# Substitutions in a minibinder against a cysteine methyltransferase

The target is a cysteine methyltransferase from the FCB group, possibly a single domain of it.

Target sequence: MNRTHHPSELFEEVLLAIESIPEGCVATYGQIAGIVGTGPRQVAQALRSCPDGRSVPWFRVINSAGKVSEHLSKDRQRELLEQEGIGLENDRVDLEVYGWSEDGE

Starting binder: SMYAEEIAEGLLAPGDPYENFPAGEDVRALRKYYRENGRELTREDARRFARFLMSLGDEEVLLPPETIVRKFEEYIAQ

The two are predicted to dock like this:
Amino acid sequence: MNRTHHPSELFEEVLLAIESIPEGCVATYGQIAGIVGTGPRQVAQALRSCPDGRSVPWFRVINSAGKVSEHLSKDRQRELLEQEGIGLENDRVDLEVYGWSEDGE
Amino acid sequence: SMYAEEIAEGLLAPGDPYENFPAGEDVRALRKYYRENGRELTREDARRFARFLMSLGDEEVLLPPETIVRKFEEYIAQ
């Protein structure tokens, strides 16, 4: 179903989708993009444009290989995920265990 | 993608259409490139760029905007 396409609403829709990721879960850039109807790069850019005062759980968004971001915040992202009980192995999250919308192991 | 037209409108809009727009970094880079090269950004170019952006995947998530503009120029040169 199509959402309104005003530029400010696209940005807000991306952030709202990310804010909906449950604690202890992760989602991929592509997964968020699919919910909103945009692309993975636009999801990443929305996160970079997010105001400092908005506490978006940016750390719950990872790539489709399950790897945490390789930018300067990698150590911080790992720390935040571990605080929520999300295990990492070689900077990788097991999407079958921690992926949003999966009920399996 | 339905957001392609919104990206194209942002490219053509007066002022700074980039505020709170998820494609804003790439839009600004493309407009800068066209301006620096004395090229007019047409509606067709804006739509083509928007569709190009929507086609990008995981490999392009973290690329610098200048690299995205170079990839676009290569894409349209084909």
């Amino acid at each position: 179903m199509n959402r309104t396409h005003h530029p400010s609403e696209l940005f807000e829709e991306v952030l709202l989708a990310i804010e909906s990721i449950p604690e202890g879960c992760v989602a991929t850039y592509g997964q968020i993009a699919g919910i909103v109807g945009t692309g993975p790069r636009q999801v990443a850019q929305a996160l970079r444009s997010c105001p400092d005062g908005r506490s978006v759980p940016w750390f719950r968004v990872i790539n489709s290989a399950g790897k945490v971001s390789e930018h300067l915040s990698k150590d911080r992202q790992r720390e935040l995920l571990e605080q929520e009980g999300i295990g990492l192995e070689n900077d990788r999250v097991d999407l079958e265990v921690y992926g949003w919308s999966e009920d399996g192991e | 993608s339905m957001y392609a037209e919104e990206i194209a409108e942002g490219l053509l809009a007066p002022g700074d259409p980039y505020e709170n727009f998820p494609a804003g970094e790439d839009v600004r880079a493309l407009r800068k490139y066209y301006r620096e090269n004395g090229r007019e950004l047409t509606r067709e170019d804006a739509r083509r760029f928007a569709r190009f952006l929507m086609s990008l995947g995981d490999e392009e998530v973290l690329l610098p905007p200048e690299t995205i503009v170079r990839k676009f120029e290569e894409y349209i040169a084909q």

All structures and outcomes here were computed, and none has been confirmed by experiment.

## 1. D58L

Binder loop residue D58 hydrogen-bonded to the side chain and backbone of target S64. With leucine there, the candidate ranked far lower and could not be placed reliably on the target. Leucine's side chain cannot accept hydrogen bonds, so it probably removed a polar anchor.

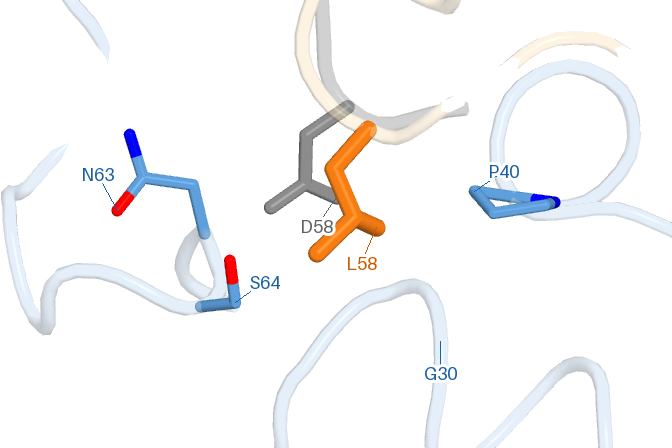
D58L laid onto the earlier pose near target P40, N63 and S64, with the old side chain gray, the new one orange and target residues blue. Only one of the repeated predictions is pictured each time, with dashes for its possible hydrogen bonds; the text counts only contacts that most of the models share.

## 2. D26Q

D26, in the binder's second helix, formed a salt bridge with target R41 and a hydrogen bond with target Q45. Glutamine made the modelled interaction much weaker, leaving no dependable binding geometry. An amide can still hydrogen-bond, which suggests that aspartate's charge or shorter reach mattered.

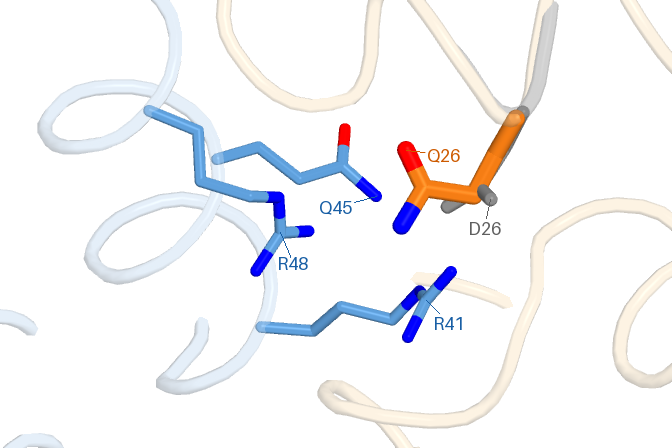
D26Q superposed on the earlier pose, with target R41, Q45 and R48.

## 3. I68L

In the binder's fourth helix, I68 packed against target R41. The leucine candidate ranked lower. L68 kept that contact, and binder L56 and V61 also packed on the arginine, but binder E60 lost its backbone hydrogen bond to it. Moving the side-chain branch may have rearranged the surroundings of R41 at that bond's expense.

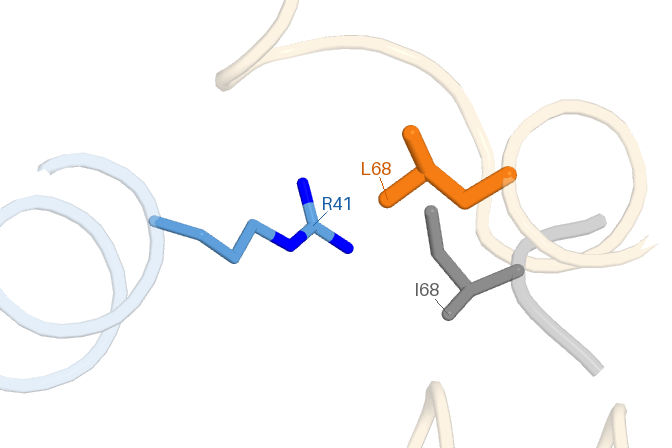
I68L beside target R41.

## 4. M2K/V61L

Near the binder's N-terminus, M2 only grazed target R3. Binder loop residue V61 packed on target Y29 and P40 while its backbone hydrogen-bonded to target R41. The double substitution was expected to be a stronger binder and became the working design.

K2 formed salt bridges with target E9 and E13, and L61 kept the valine's contacts. Binder Y3 gained packing on target E9, while binder E6 lost contact with target H5. A positive charge suits that acidic patch and leucine may fill its site better, but neither substitution was tested alone.

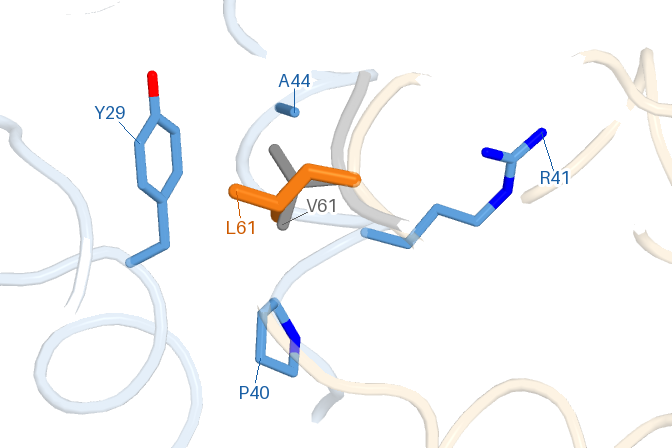
V61L with target Y29, P40, R41 and A44.

## 5. A23H

A23, in a binder loop, lay in marginal contact with target Q42 and Q45. Histidine dropped the candidate far down the ranking, and its position on the target became uncertain. The ring may have been too bulky for a spot so close to the target helix.

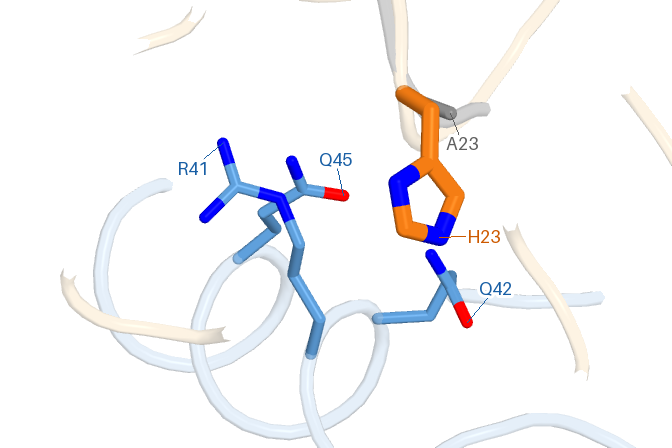
A23H overlaid on the earlier pose, near target R41, Q42 and Q45.

## 6. L61Y

The working design's L61 rested on target Y29 and P40, with a backbone hydrogen bond to target R41. The modelled interaction got weaker with tyrosine. Y61 retained all of this and added packing on target R41 and A44, so the contacts do not explain the decline. A rigid, polar-tipped ring may simply fit less comfortably than leucine.

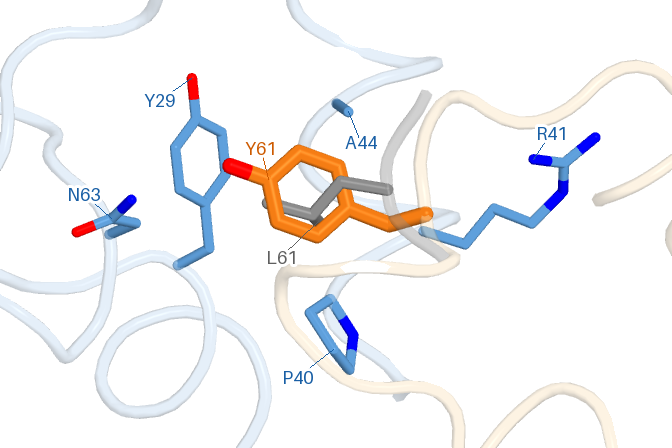
L61Y among target Y29, P40, R41 and A44.

## 7. K2W/E25A

Binder K2 paired with target E9 and E13, and E25, in the binder's second helix, paired with target R48. Replacing both gave a candidate expected to be a much weaker binder.

The binder shifted on the target. W2 packed on target H5, A25 made no lasting contact, and binder Y3 lost its packing on target E9. Removing salt bridges at separate sites probably loosened the arrangement, though the share of each is unknown.

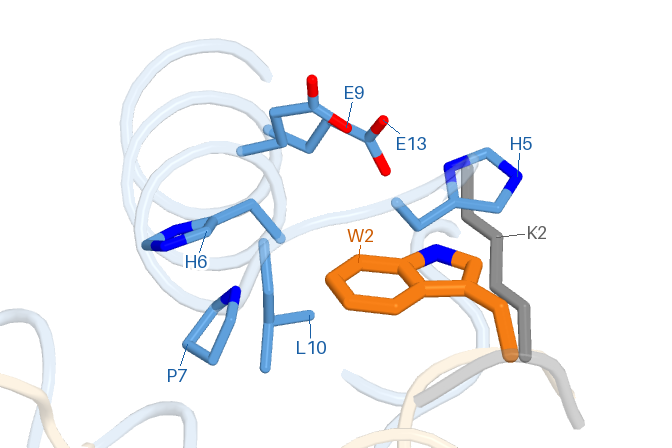
K2W with target H5, E9 and E13.

## 8. Y18S/L63R

Both positions lay in binder loops: Y18 brushed target H5 and H6, and the backbone of L63 hydrogen-bonded to target R41. This candidate ranked much lower, with no trustworthy placement. Arginine could have repelled target R41, or losing the tyrosine could have unsettled its loop; the pairing left the cause open.

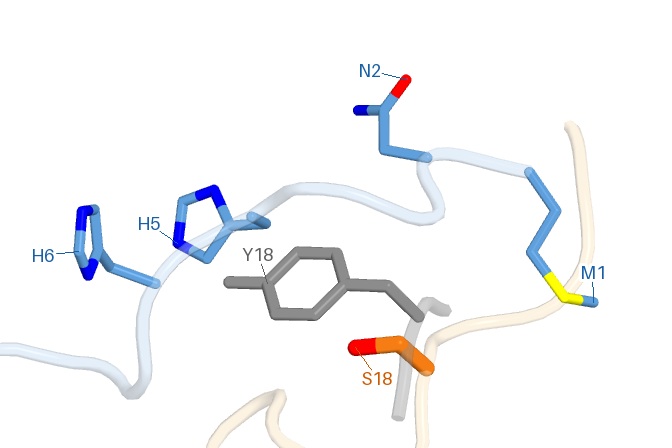
Y18S laid onto the earlier pose near target H5 and H6.

## 9. Y3S

Y3, in the binder's first helix, packed on target E9, L10, E13 and V36 and hydrogen-bonded to that glutamate at position 13. With serine, the modelled interaction became far weaker and the complex poorly defined. Serine keeps a hydroxyl but lacks the ring that presumably covered the hydrophobic patch and carried the hydroxyl to its partner.

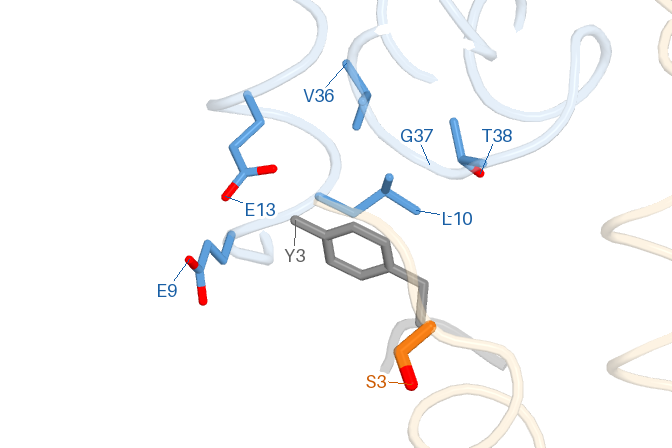
Y3S superposed on the earlier pose, with target E9, L10, E13 and V36.

## 10. D26H

This candidate put histidine in place of binder D26, the partner of target R41 and Q45. It was expected to be a far weaker binder, and no convincing complex emerged. Like glutamine, histidine is larger and offers no negative charge, supporting the inference that the site favored a compact acid.

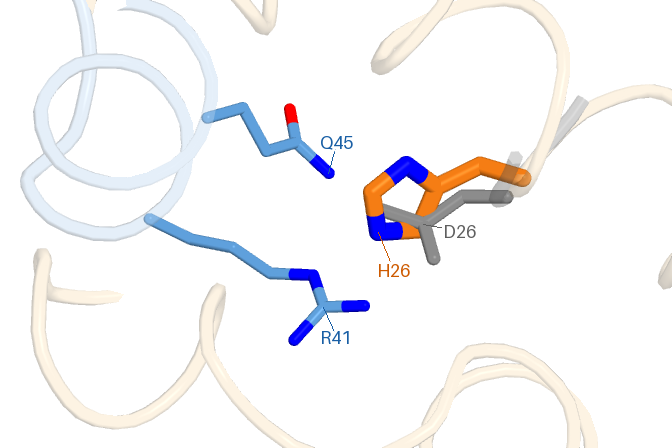
D26H overlaid on the earlier pose beside target R41 and Q45.

## 11. Y18T/D58N

Binder Y18 sat at the fringe of target H5 and H6, while binder D58 packed on target N63 and S64 and hydrogen-bonded to the serine. The pair of substitutions ranked far lower and left the docking uncertain. Asparagine nearly matches aspartate in shape, so the lost charge may have mattered, but the change at binder position 18 could equally have been responsible.

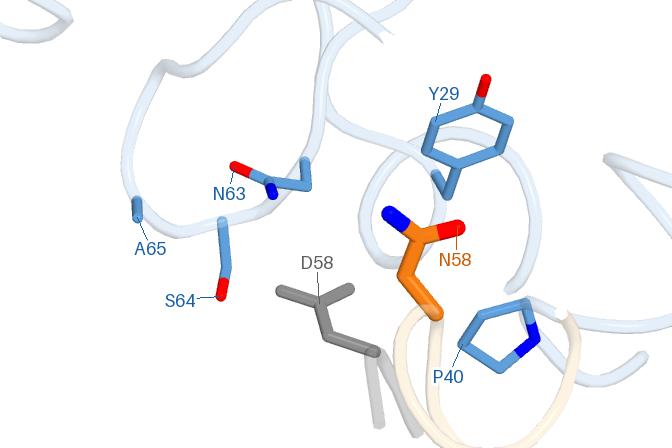
D58N laid onto the earlier pose, near target N63, S64 and A65.

## 12. L61N

Asparagine replaced binder L61, whose side chain lay against target Y29 and P40. The modelled interaction weakened sharply, and the binder had no well-defined position. The two side chains are similar in size, so the likely problem was a polar amide pressed against largely nonpolar rings.

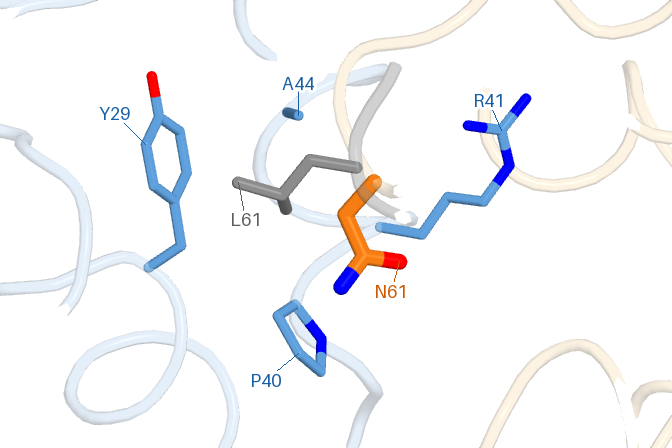
L61N with target Y29, P40, R41 and A44.

## 13. Y3L

Here leucine took over from binder Y3, which covered target L10 and V36 and hydrogen-bonded to target E13. The result ranked much lower and lacked a credible binding mode. Hydrophobicity alone was apparently insufficient, since leucine supplies neither a flat ring nor a hydrogen-bond donor in its side chain.

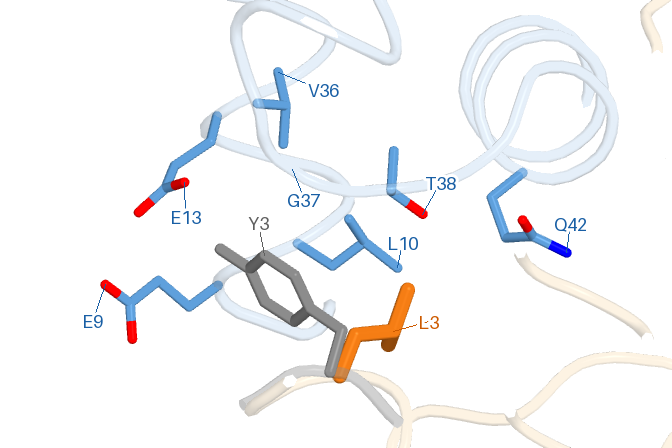
Y3L superposed on the earlier pose, with target L10, E13 and V36.

## 14. Y3Q/D26K

These substitutions removed binder Y3 from its site around target L10, E13 and V36, and binder D26 from target R41 and Q45. The candidate was expected to be a much weaker binder and could not be positioned with confidence. Glutamine lacks the ring, and lysine would bring a positive charge up to an arginine. Either might have sufficed, given the earlier single substitutions at these positions.

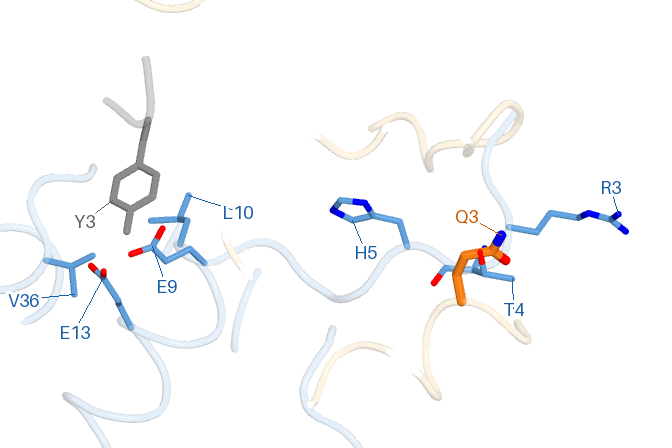
Y3Q overlaid on the earlier pose near target E9, L10, E13 and V36.

## 15. Y3F/L61V

This candidate deleted the hydroxyl of binder Y3, which hydrogen-bonded to target E13, and restored valine at binder position 61, against target Y29 and P40. It ranked lower than the working design.

F3 packed on target L10, V36, G37 and T38 but no longer touched target E9 or E13, while V61 made the same contacts as leucine. Unlike the other replacements for Y3, phenylalanine left a defined complex, suggesting that the ring helped seat the binder. The decline could reflect the missing hydroxyl, the smaller valine or both.

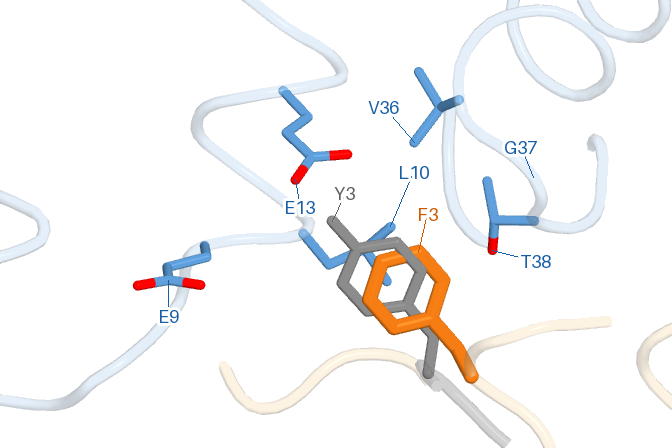
Y3F with target E9, L10, E13, V36, G37 and T38.

## 16. E25N/L53D

Binder E25 formed a salt bridge with target R48, and L53, in the binder's third helix, only skimmed target Q42. The modelled interaction was essentially unchanged, and the substitutions were not kept.

N25 had no persistent contact, whereas D53 hydrogen-bonded to target Q42. Binder Y18 gained packing on target P7, and binder Y3 lost it on target E9. Either gains offset losses or the salt bridge contributed little, which would cast more suspicion on K2W in candidate 7.

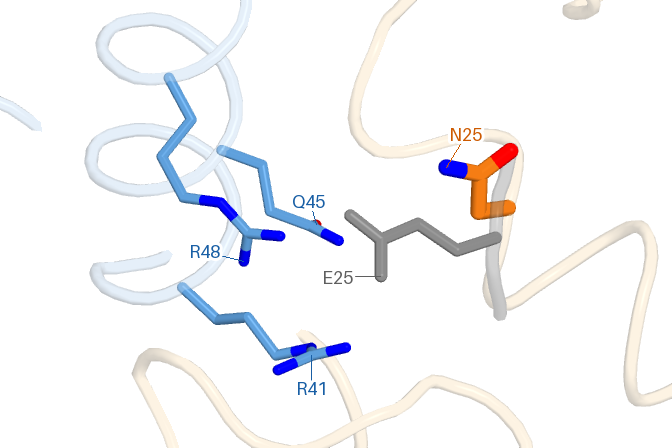
E25N near target R41, Q45 and R48.

## 17. G10I

G10, in the binder's first helix, had no regular contact with the target. The isoleucine candidate ranked higher and took over as the working design. I10 had no regular contact either, so the interface offered no direct explanation. Glycine tends to destabilize helices, and replacing it may have steadied the segment carrying binder Y3.

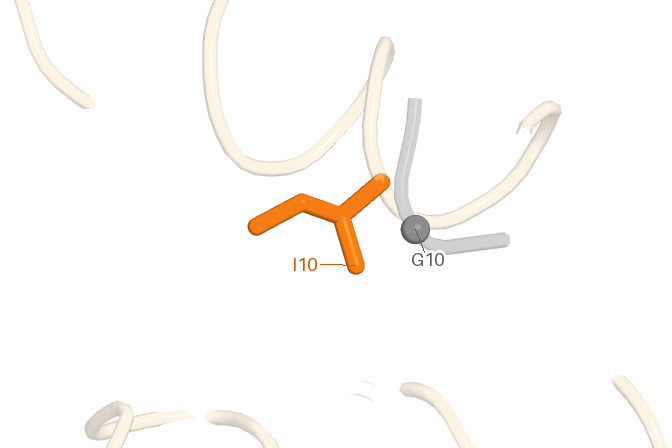
G10I, with no target residue close enough to be drawn.

## 18. D58K

Binder D58 packed on target N63 and remained hydrogen-bonded to target S64. Lysine produced what was expected to be a far weaker binder, with no reliable orientation. Its long, positive side chain cannot accept hydrogen bonds as aspartate does. Together with the leucine and asparagine candidates, this pointed to a preference for a short, negatively charged acceptor.

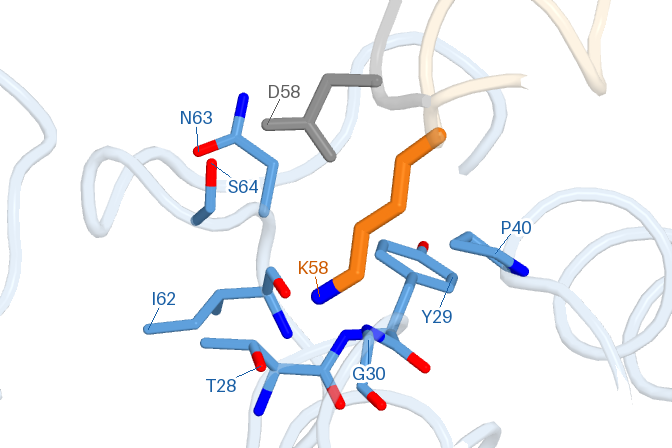
D58K laid onto the earlier pose, with target Y29, P40, N63 and S64.

## 19. E6M

By this stage E6, in the binder's first helix, made no sustained contact with the target. Methionine made the modelled interaction stronger, and the substitution was kept.

M6 packed on target H5, H6 and P7. Binder K2 and Y3 also gained packing on target H5, and binder I10 reached target P7. In exchange, binder K2 lost its salt bridge to target E9, binder Y18 left target H5, and binder N20 left target F11. A flexible, nonpolar side chain probably suited the histidine and proline rings better than glutamate had.

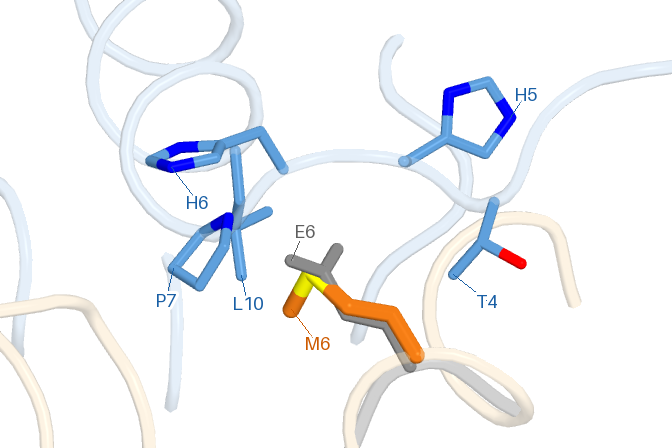
E6M with target H5, H6 and P7.

## What the predictions favor against this target

The best design carried M2K/E6M/G10I/V61L. It ranked far higher than the starting binder, and its interface was predicted with confidence.

Final binder: SKYAEMIAEILLAPGDPYENFPAGEDVRALRKYYRENGRELTREDARRFARFLMSLGDEELLLPPETIVRKFEEYIAQ

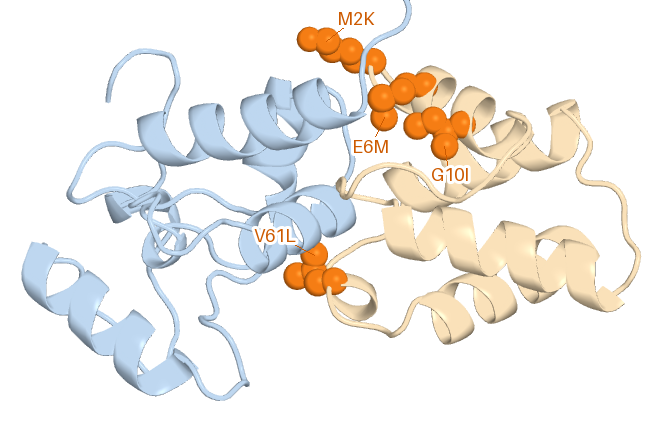
The final complex, with the target pale blue, the binder pale orange and the side chains that differ from the start as orange spheres.

Around target R41, the predictions favor short-range charge pairing and backbone hydrogen bonds. Binder D26 paired with the arginine and reached target Q45, while the backbones of binder E60 and L63 also held R41. Isoleucine was preferred to leucine at binder position 68. Nearby, binder position 58 favored aspartate for target S64, and position 61 favored a medium aliphatic side chain against target Y29 and P40.

Near the target's N-terminus, the predictions favor tyrosine at binder position 3, with its ring on target L10 and V36 and its hydroxyl available to target E13. Methionine at binder position 6 suited target H5, H6 and P7, and isoleucine outperformed glycine at position 10. Lysine at binder position 2 complemented target E13, although its benefit was never isolated.

The predictions argue against replacing binder D26 or D58 with neutral or positive residues, removing the ring at position 3, adding bulk at position 23, or putting asparagine or tyrosine at position 61. Extra contacts alone did not ensure a higher rank.